# Mutating a minibinder against a putative Bacillota DNA-binding transcriptional regulator

Target: MTKRNVKDPEERKQELINIASRLFEKYGYEKVSVRDILAEVNGAPGMFYYYFKSKEDIFLACMETYFEEKLKNKLDILQNKEMDYEERIKIVRELIVKDIGQFTTRYNFSKENSITDNSYRLWELIHYIGKFINVYSEFIIEGIENKK

Starting binder: SREIRRLFRDFFDELVDAFDSDDDDDFDDAFDEAFDAVGEFPDELNSEEMDLIILQIAEFVEFLRIFRRRRR

Predicted complex (target, then binder):
Amino acid sequence: MTKRNVKDPEERKQELINIASRLFEKYGYEKVSVRDILAEVNGAPGMFYYYFKSKEDIFLACMETYFEEKLKNKLDILQNKEMDYEERIKIVRELIVKDIGQFTTRYNFSKENSITDNSYRLWELIHYIGKFINVYSEFIIEGIENKK
Amino acid sequence: SREIRRLFRDFFDELVDAFDSDDDDDFDDAFDEAFDAVGEFPDELNSEEMDLIILQIAEFVEFLRIFRRRRR
């Protein structure tokens, strides 16, 4: 009767992030509680606090996951050499404009709700930004080399 | 082409420094400096490539504002 497929901690963490993201999107940041998130997985409070320190902490993880997903999508397009170079520019430009609008309104998050100092998370985001720089550099070099 | 990689890295370093600043004006200044730095890219970049780079920078700035330390 025991369940052998206990979720890997990373899968459980991501499940919580996905649930929180859906709830924040539907109800807005302020109207979602840790209890609401736990209700979706029938989880005890200790399970949540094993992965996240607070509602703000999981919110930041939601935004990180969202940004990483959107960035990966755009980088994949830039790296797709089977797609026309100019078409790649057009598509990625349209996606960037769309995504910028969504960051500020996605969860009805007010700028008055302060984010505490999170230097640890900044370090991780900085490494991710470096990856985008490499892809963009190679994309521009491709355009220059193909015109020679 | 190595010059292009260096230009992007220099911009990235500037953005990181501005992000760690407590001054909101420094963060806006990083965007303006990034915009100016795009002008140092090879003349072979067309306007659509330059616009794409500027837009991606703007997206990063808006995203990073979410994690930004509050003013004191």

None of these binders was made or assayed; all structures and binding effects are predictions.

## 1. R9I, E44R, L55V, F63N

Binder Arg9 grazed target Ile133, Glu44 touched Ile144, Leu55 met Arg93 and Ile96, and Phe63 lay against Met63, Phe67, Phe103 and Leu125. The mutant was far less likely to bind, by the model. It had no reliable pose, though shrinking two hydrophobic interface residues was a plausible cause.

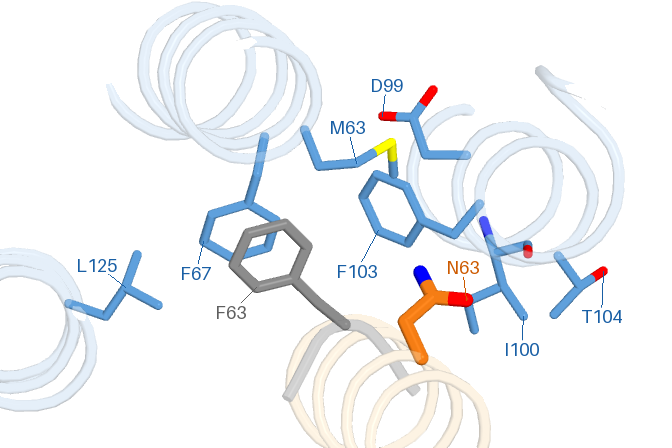
F63N, overlaid on the earlier pose near target Met63, Phe67 and Phe103, with the old side chain gray, the new orange and target residues blue. Dashes in these pictures mark polar contacts in a single prediction; the text counts only contacts that most of the models share.

## 2. D51E, F63W, F67Y, R70Q

Binder Asp51 brushed target Arg93, Phe63 occupied the Phe67/Phe103 patch, and Arg70 hydrogen-bonded to the Lys111 backbone. The binder's own Phe67 touched target Leu60, Glu64 and Leu125. Together the mutations were predicted to be harmless, with no clear gain. Binder Trp63 kept the target's phenylalanines, Tyr67 hydrogen-bonded to Glu64, and Gln70 to the Phe109 backbone. Retaining aromatic rings may have preserved enough packing.

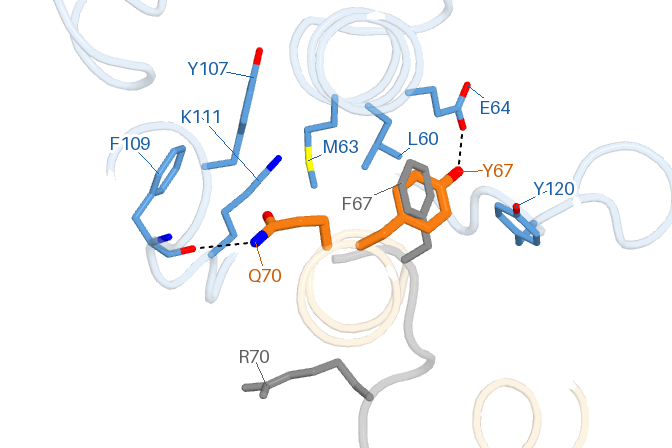
F67Y and R70Q near target Leu60, Met63, Glu64 and Phe109.

## 3. F60Y, F63Q

Binder Phe60 nestled among target Phe67, Leu71, Ile129 and Phe132, with Phe63 one helical turn away. This pair underperformed in silico. Binder Tyr60 retained Ile129 and met Tyr128, but left the rest of the pocket; Gln63 hydrogen-bonded to Tyr128 and lost Phe103. The hydrophobic pocket may have accommodated a hydroxyl poorly.

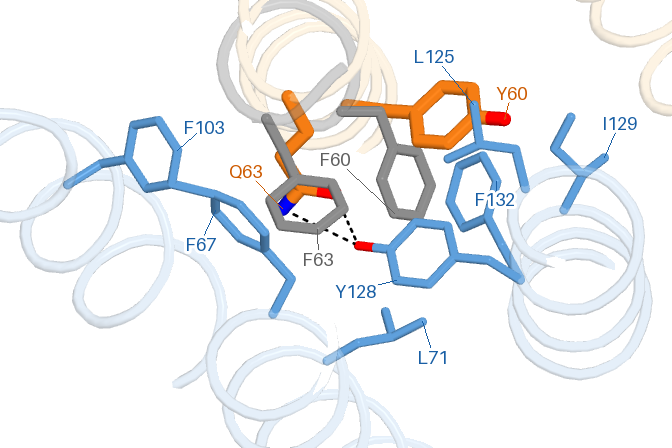
F60Y and F63Q near target Phe67, Leu71, Tyr128 and Ile129.

## 4. F19V, E59R, F63T, R69H

Binder Phe19 touched target Leu122, Glu59 formed a salt bridge with Lys74, Phe63 covered the aromatic patch, and Arg69 had no steady partner. The result was a predicted loss. Binder Val19 kept Leu122, Thr63 kept Phe67 and Phe103, and His69 reached Asp117. Arg59 turned to Asp99, giving up the Lys74 bridge, which perhaps contributed.

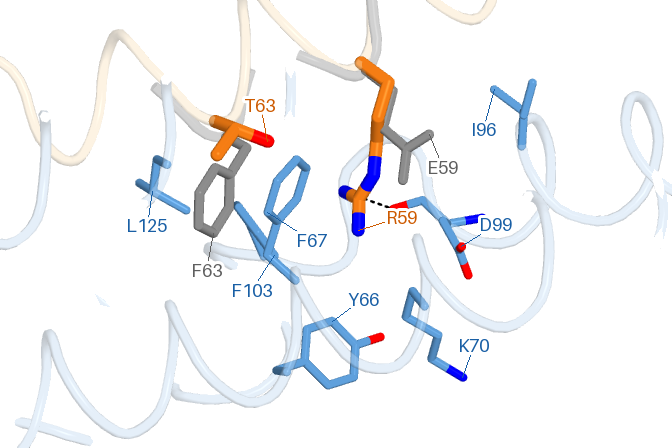
E59R and F63T near target Phe67, Asp99 and Phe103.

## 5. F8V, R9N, F12Y, L64M

Binder Phe8 rested on target Ile133, Tyr136 and Ser137, while Arg9 skimmed Ile133. Phe12 spanned Ile126, Ile129, Gly130 and Ile133, and Leu64 met Ile129. The model judged the mutant less likely to bind. Binder Val8 retained only Ile133 and Tyr12 only Gly130, while Met64 shifted to Leu125. Valine was probably too short to replace the ring.

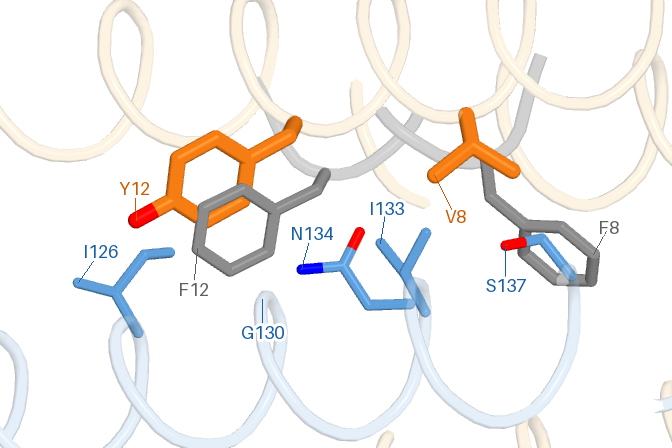
F12Y and F8V near target Gly130, Ile133 and Ser137, with the old binder overlaid on the new pose.

## 6. E48R, E59Y

Binder Glu48 sat near the like-charged target Glu86, and Glu59 paired with Lys74. A large predicted loss followed. Binder Arg48 gained a salt bridge to Glu86, and Tyr59 still touched Ile96 and Ile100 but could not pair with Lys74. As with E59R, losing that bridge was a likely cost.

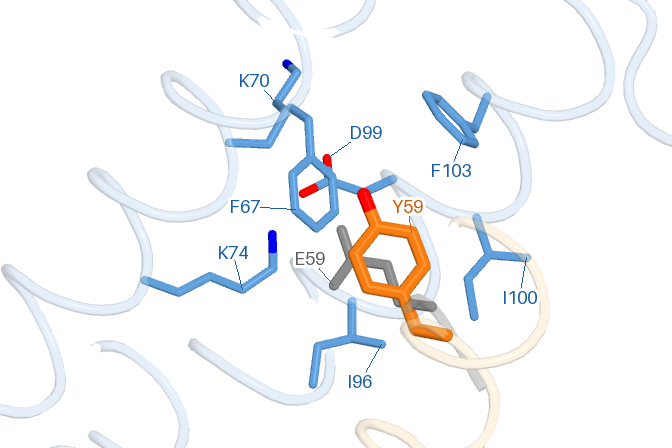
E59Y near target Lys74, Ile96, Asp99 and Ile100.

## 7. F12E, Q56M

Binder Phe12 covered the surface around target Gly130. Gln56 touched Ile96 and Phe132 and hydrogen-bonded to Tyr136. The mutant outperformed the starting design in silico and became the current lead, carrying both mutations forward.

Binder Glu12 kept only Gly130 and Ile133, and Met56 only Tyr136, so their own contacts did not explain the gain. However, binder Leu52 now reached Phe139 and Phe60 reached Ile133, suggesting that the third helix had settled more snugly.

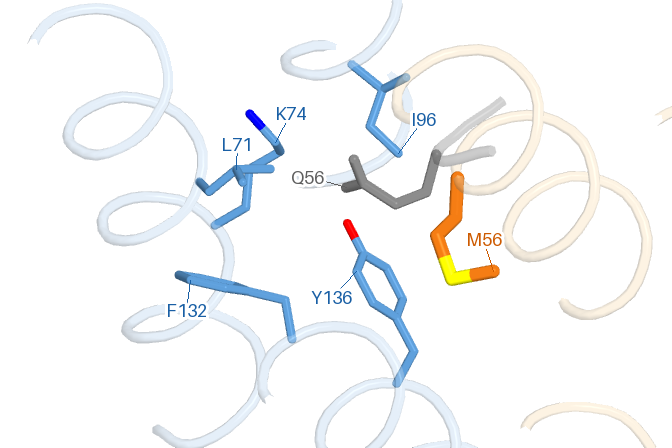
Q56M near target Ile96, Phe132 and Tyr136.

## 8. E12F, M56Q, F60D, F63Y

Two mutations reverted binder Glu12, beside target Gly130, and Met56, beside Tyr136. The others replaced Phe60 in its hydrophobic pocket and Phe63 against target Phe67 and Phe103. The set was predicted to be very harmful. The reversions restored most old contacts, but binder Asp60 touched only Phe132, and Tyr63 only Phe67. Placing a charge in a greasy pocket was probably expensive.

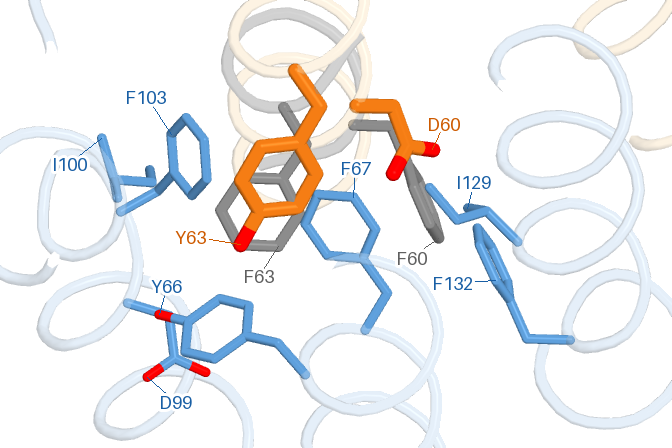
F60D and F63Y near target Phe67, Phe103, Ile129 and Phe132.

## 9. I4T, F8A, E48M, F63L

Binder Ile4 met target Ile141 and Ile144, and Phe8 stretched from Ile133 to Ile140. Glu48 now paired with Arg93, while Phe63 faced the target's Phe67 and Phe103. The mutant badly underperformed the current lead in silico. No dependable pose emerged; trimming Ile4 and Phe8 may have loosened the binder's first helix from the target.

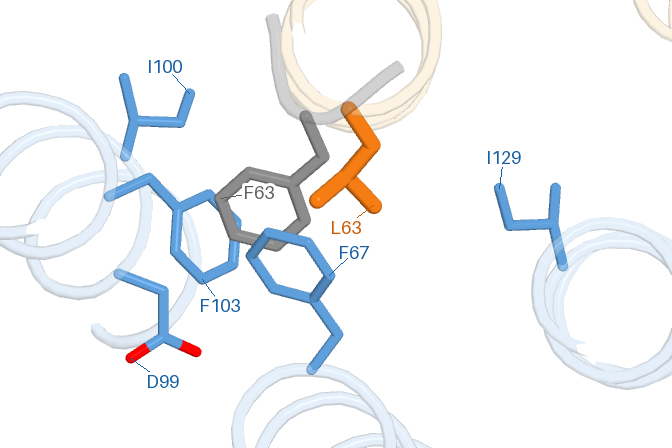
F63L near target Phe67, Ile100 and Phe103.

## 10. F35R, F63K, R70L, R71M

Binder Phe35 had no lasting target contact, Phe63 lay on target Phe67 and Phe103, and Arg70 and Arg71 only brushed the loop around Ser114. The combination was predicted to be helpful, and all four mutations entered the current lead.

Binder Leu70 now packed against target Met63, and Met71 against Leu60, Glu64 and Leu122. Lys63 kept both aromatic partners despite the positive Lys74 nearby, and Arg35 stayed off the interface. Extending the hydrophobic face of the third helix plausibly helped, although no mutation was isolated.

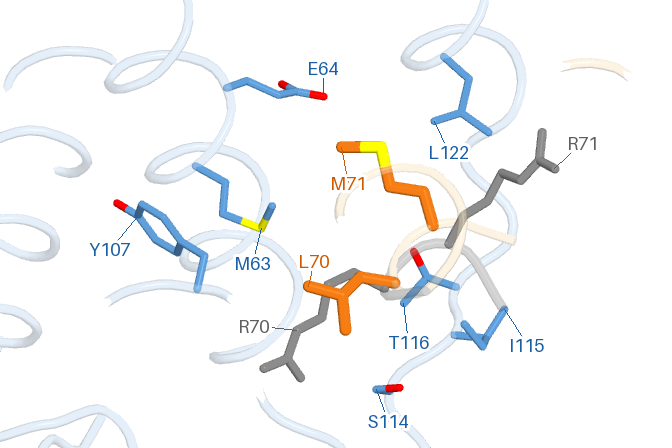
R70L and R71M near target Met63, Glu64, Ser114 and Leu122.

## 11. I66F, F67L

Binder Ile66 touched target Phe103, and binder Phe67 met target Met63, Glu64, Phe67, Phe103 and Leu125. By the model, the mutant was less likely to bind. Binder Phe66 added Met63 and Phe109, but Leu67 shifted toward Leu122, and binder Phe60 lost target Phe67. The bulkier residue at position 66 may have disturbed neighboring packing.

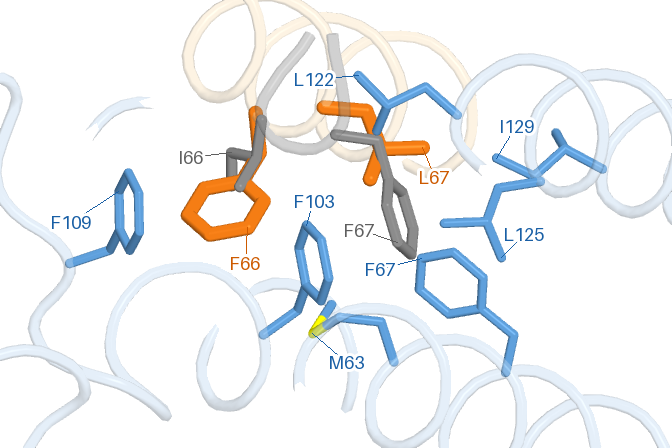
F67L and I66F near target Met63, Phe103, Phe109 and Leu125.

## 12. L52Q, K63Y

Binder Leu52 sat among target Ile89, Val92, Arg93, Tyr136 and Phe139, and Lys63 lay across Phe67 and Phe103. The predicted loss was large. Binder Tyr63 kept those aromatic partners. Gln52 hydrogen-bonded to Tyr136 and the Ile89 backbone but lost Val92 and Phe139, probably a poor trade in a largely nonpolar pocket.

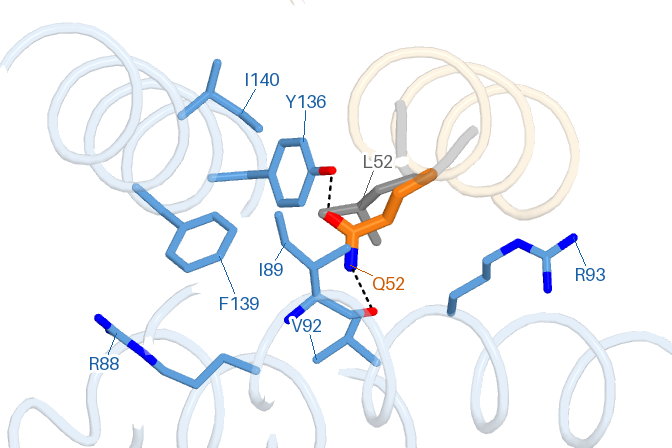
L52Q near target Ile89, Val92, Tyr136 and Phe139.

## 13. F8Y, M71K

Binder Phe8 contacted target Ile133, Tyr136, Ser137 and Ile140, while Met71 contacted Leu60, Glu64 and Leu122. These mutations were predicted to be strongly harmful. Binder Tyr8 lost Ile140, Lys71 retained only Leu122, and the bridge from Glu48 to target Arg93 disappeared. Added polarity seemingly weakened packing at both ends of the interface.

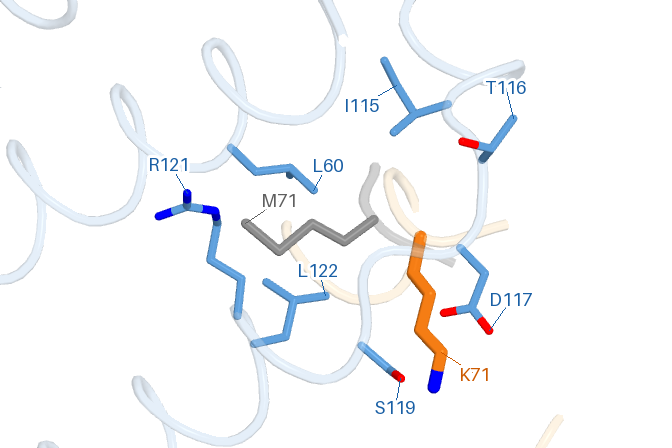
M71K near target Leu60, Arg121 and Leu122.

## 14. F8T, L55M, K63M, I66V

Binder Phe8 lay beside target Tyr136, Leu55 met Arg93, Ile96 and Val97, and both Lys63 and Ile66 touched Phe103. Binding became much less likely, by the model. Without a trustworthy pose the cause was unclear, but every mutant lacking Phe8 had fared poorly.

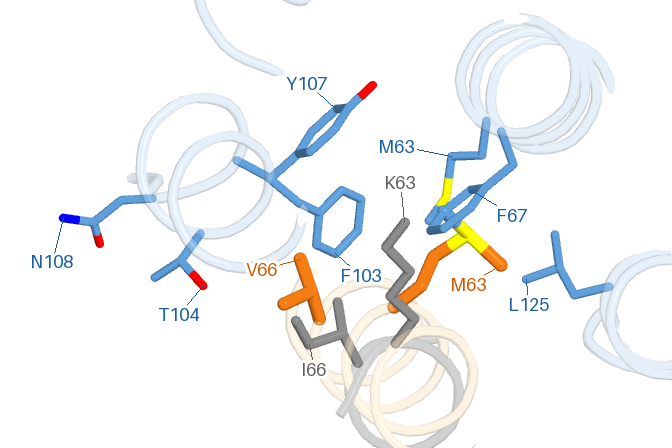
K63M and I66V near target Phe67, Phe103 and Tyr107.

## 15. E12D, E48P, A58F, R69M

Binder Glu12 rested on target Gly130 and Ile133, Glu48 bridged to Arg93, Ala58 grazed Ile100, and Arg69 hydrogen-bonded to Asn108. The mutant underperformed severely in silico, and the model could not place it with confidence. Proline might have distorted the start of the third helix, or phenylalanine might have crowded target Ile100.

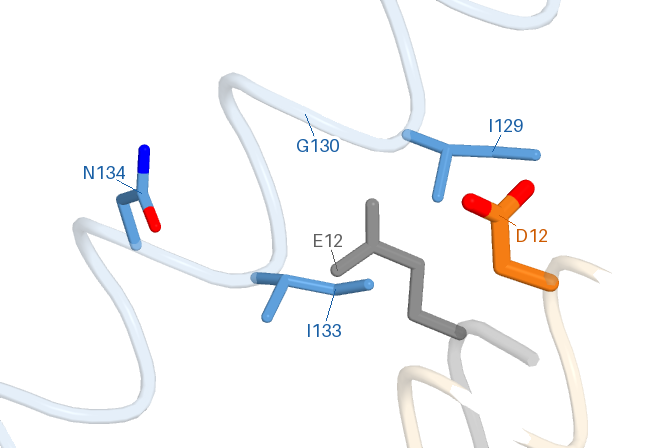
E12D near target Ile129, Gly130 and Ile133.

## 16. E48A, F67L

Binder Glu48 paired with target Arg93, and binder Phe67 packed between target Met63, Phe103 and Leu125. The pair was predicted to be roughly neutral, leaving the current lead in place. Binder Ala48 touched Ile89, Leu67 kept most of the ring's partners, and Lys63 gained a salt bridge to Asp99. The Glu48 bridge thus seemed dispensable, and leucine's tolerance here cast suspicion on I66F in mutant 11.

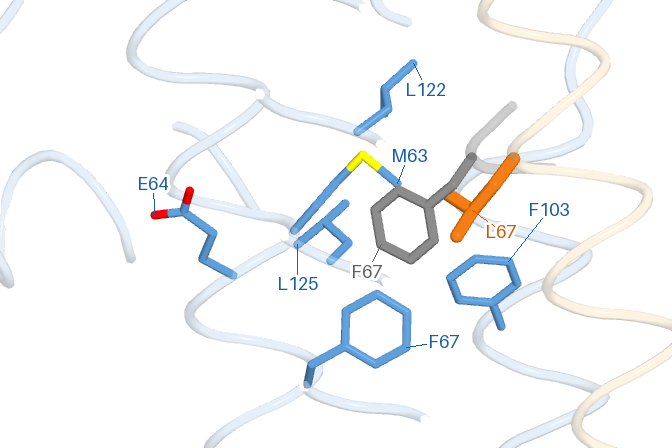
F67L near target Met63, Phe67, Phe103 and Leu125.

## What the predictions favor

The best design was mutant 10, carrying F12E, F35R, Q56M, F63K, R70L and R71M. It far outperformed the starting binder in silico, with a confidently modelled interface.

Final binder: SREIRRLFRDFEDELVDAFDSDDDDDFDDAFDEARDAVGEFPDELNSEEMDLIILMIAEFVEKLRIFRRLMR

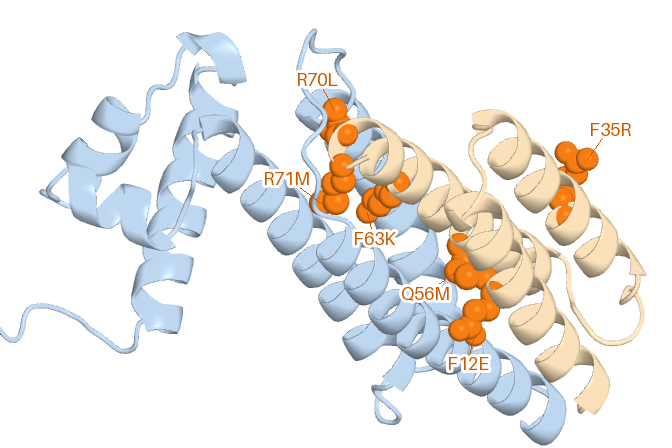
The final complex, with the target pale blue, the binder pale orange and side chains that differ from the start as orange spheres.

The predictions favor a long hydrophobic face with charges along its edge, though mutations always came in groups, so individual preferences remain inferences. The core appears to need phenylalanine at binder position 8 against target Ile133 and Tyr136, leucine at 52 against Val92 and Phe139, and phenylalanine at 60 against Leu71 and Ile129. Binder Ile4, Leu55 and Ile66 extend that face, and nonpolar residues at 70 and 71 reach target Met63, Leu60 and Leu122.

At the edge, the model favors binder Glu59 paired with target Lys74. Glu12 and Met56 were beneficial as a pair. Position 67 tolerated phenylalanine, tyrosine or leucine, while position 63 followed no simple rule, with lysine in the best design.

The changes to avoid, by these predictions, are shrinking binder Phe8, adding a hydroxyl to Phe8 or Phe60, making positions 52 or 60 polar, and removing the acid at 59. A new hydrogen bond or salt bridge was no assurance of a predicted gain when hydrophobic packing was lost with it.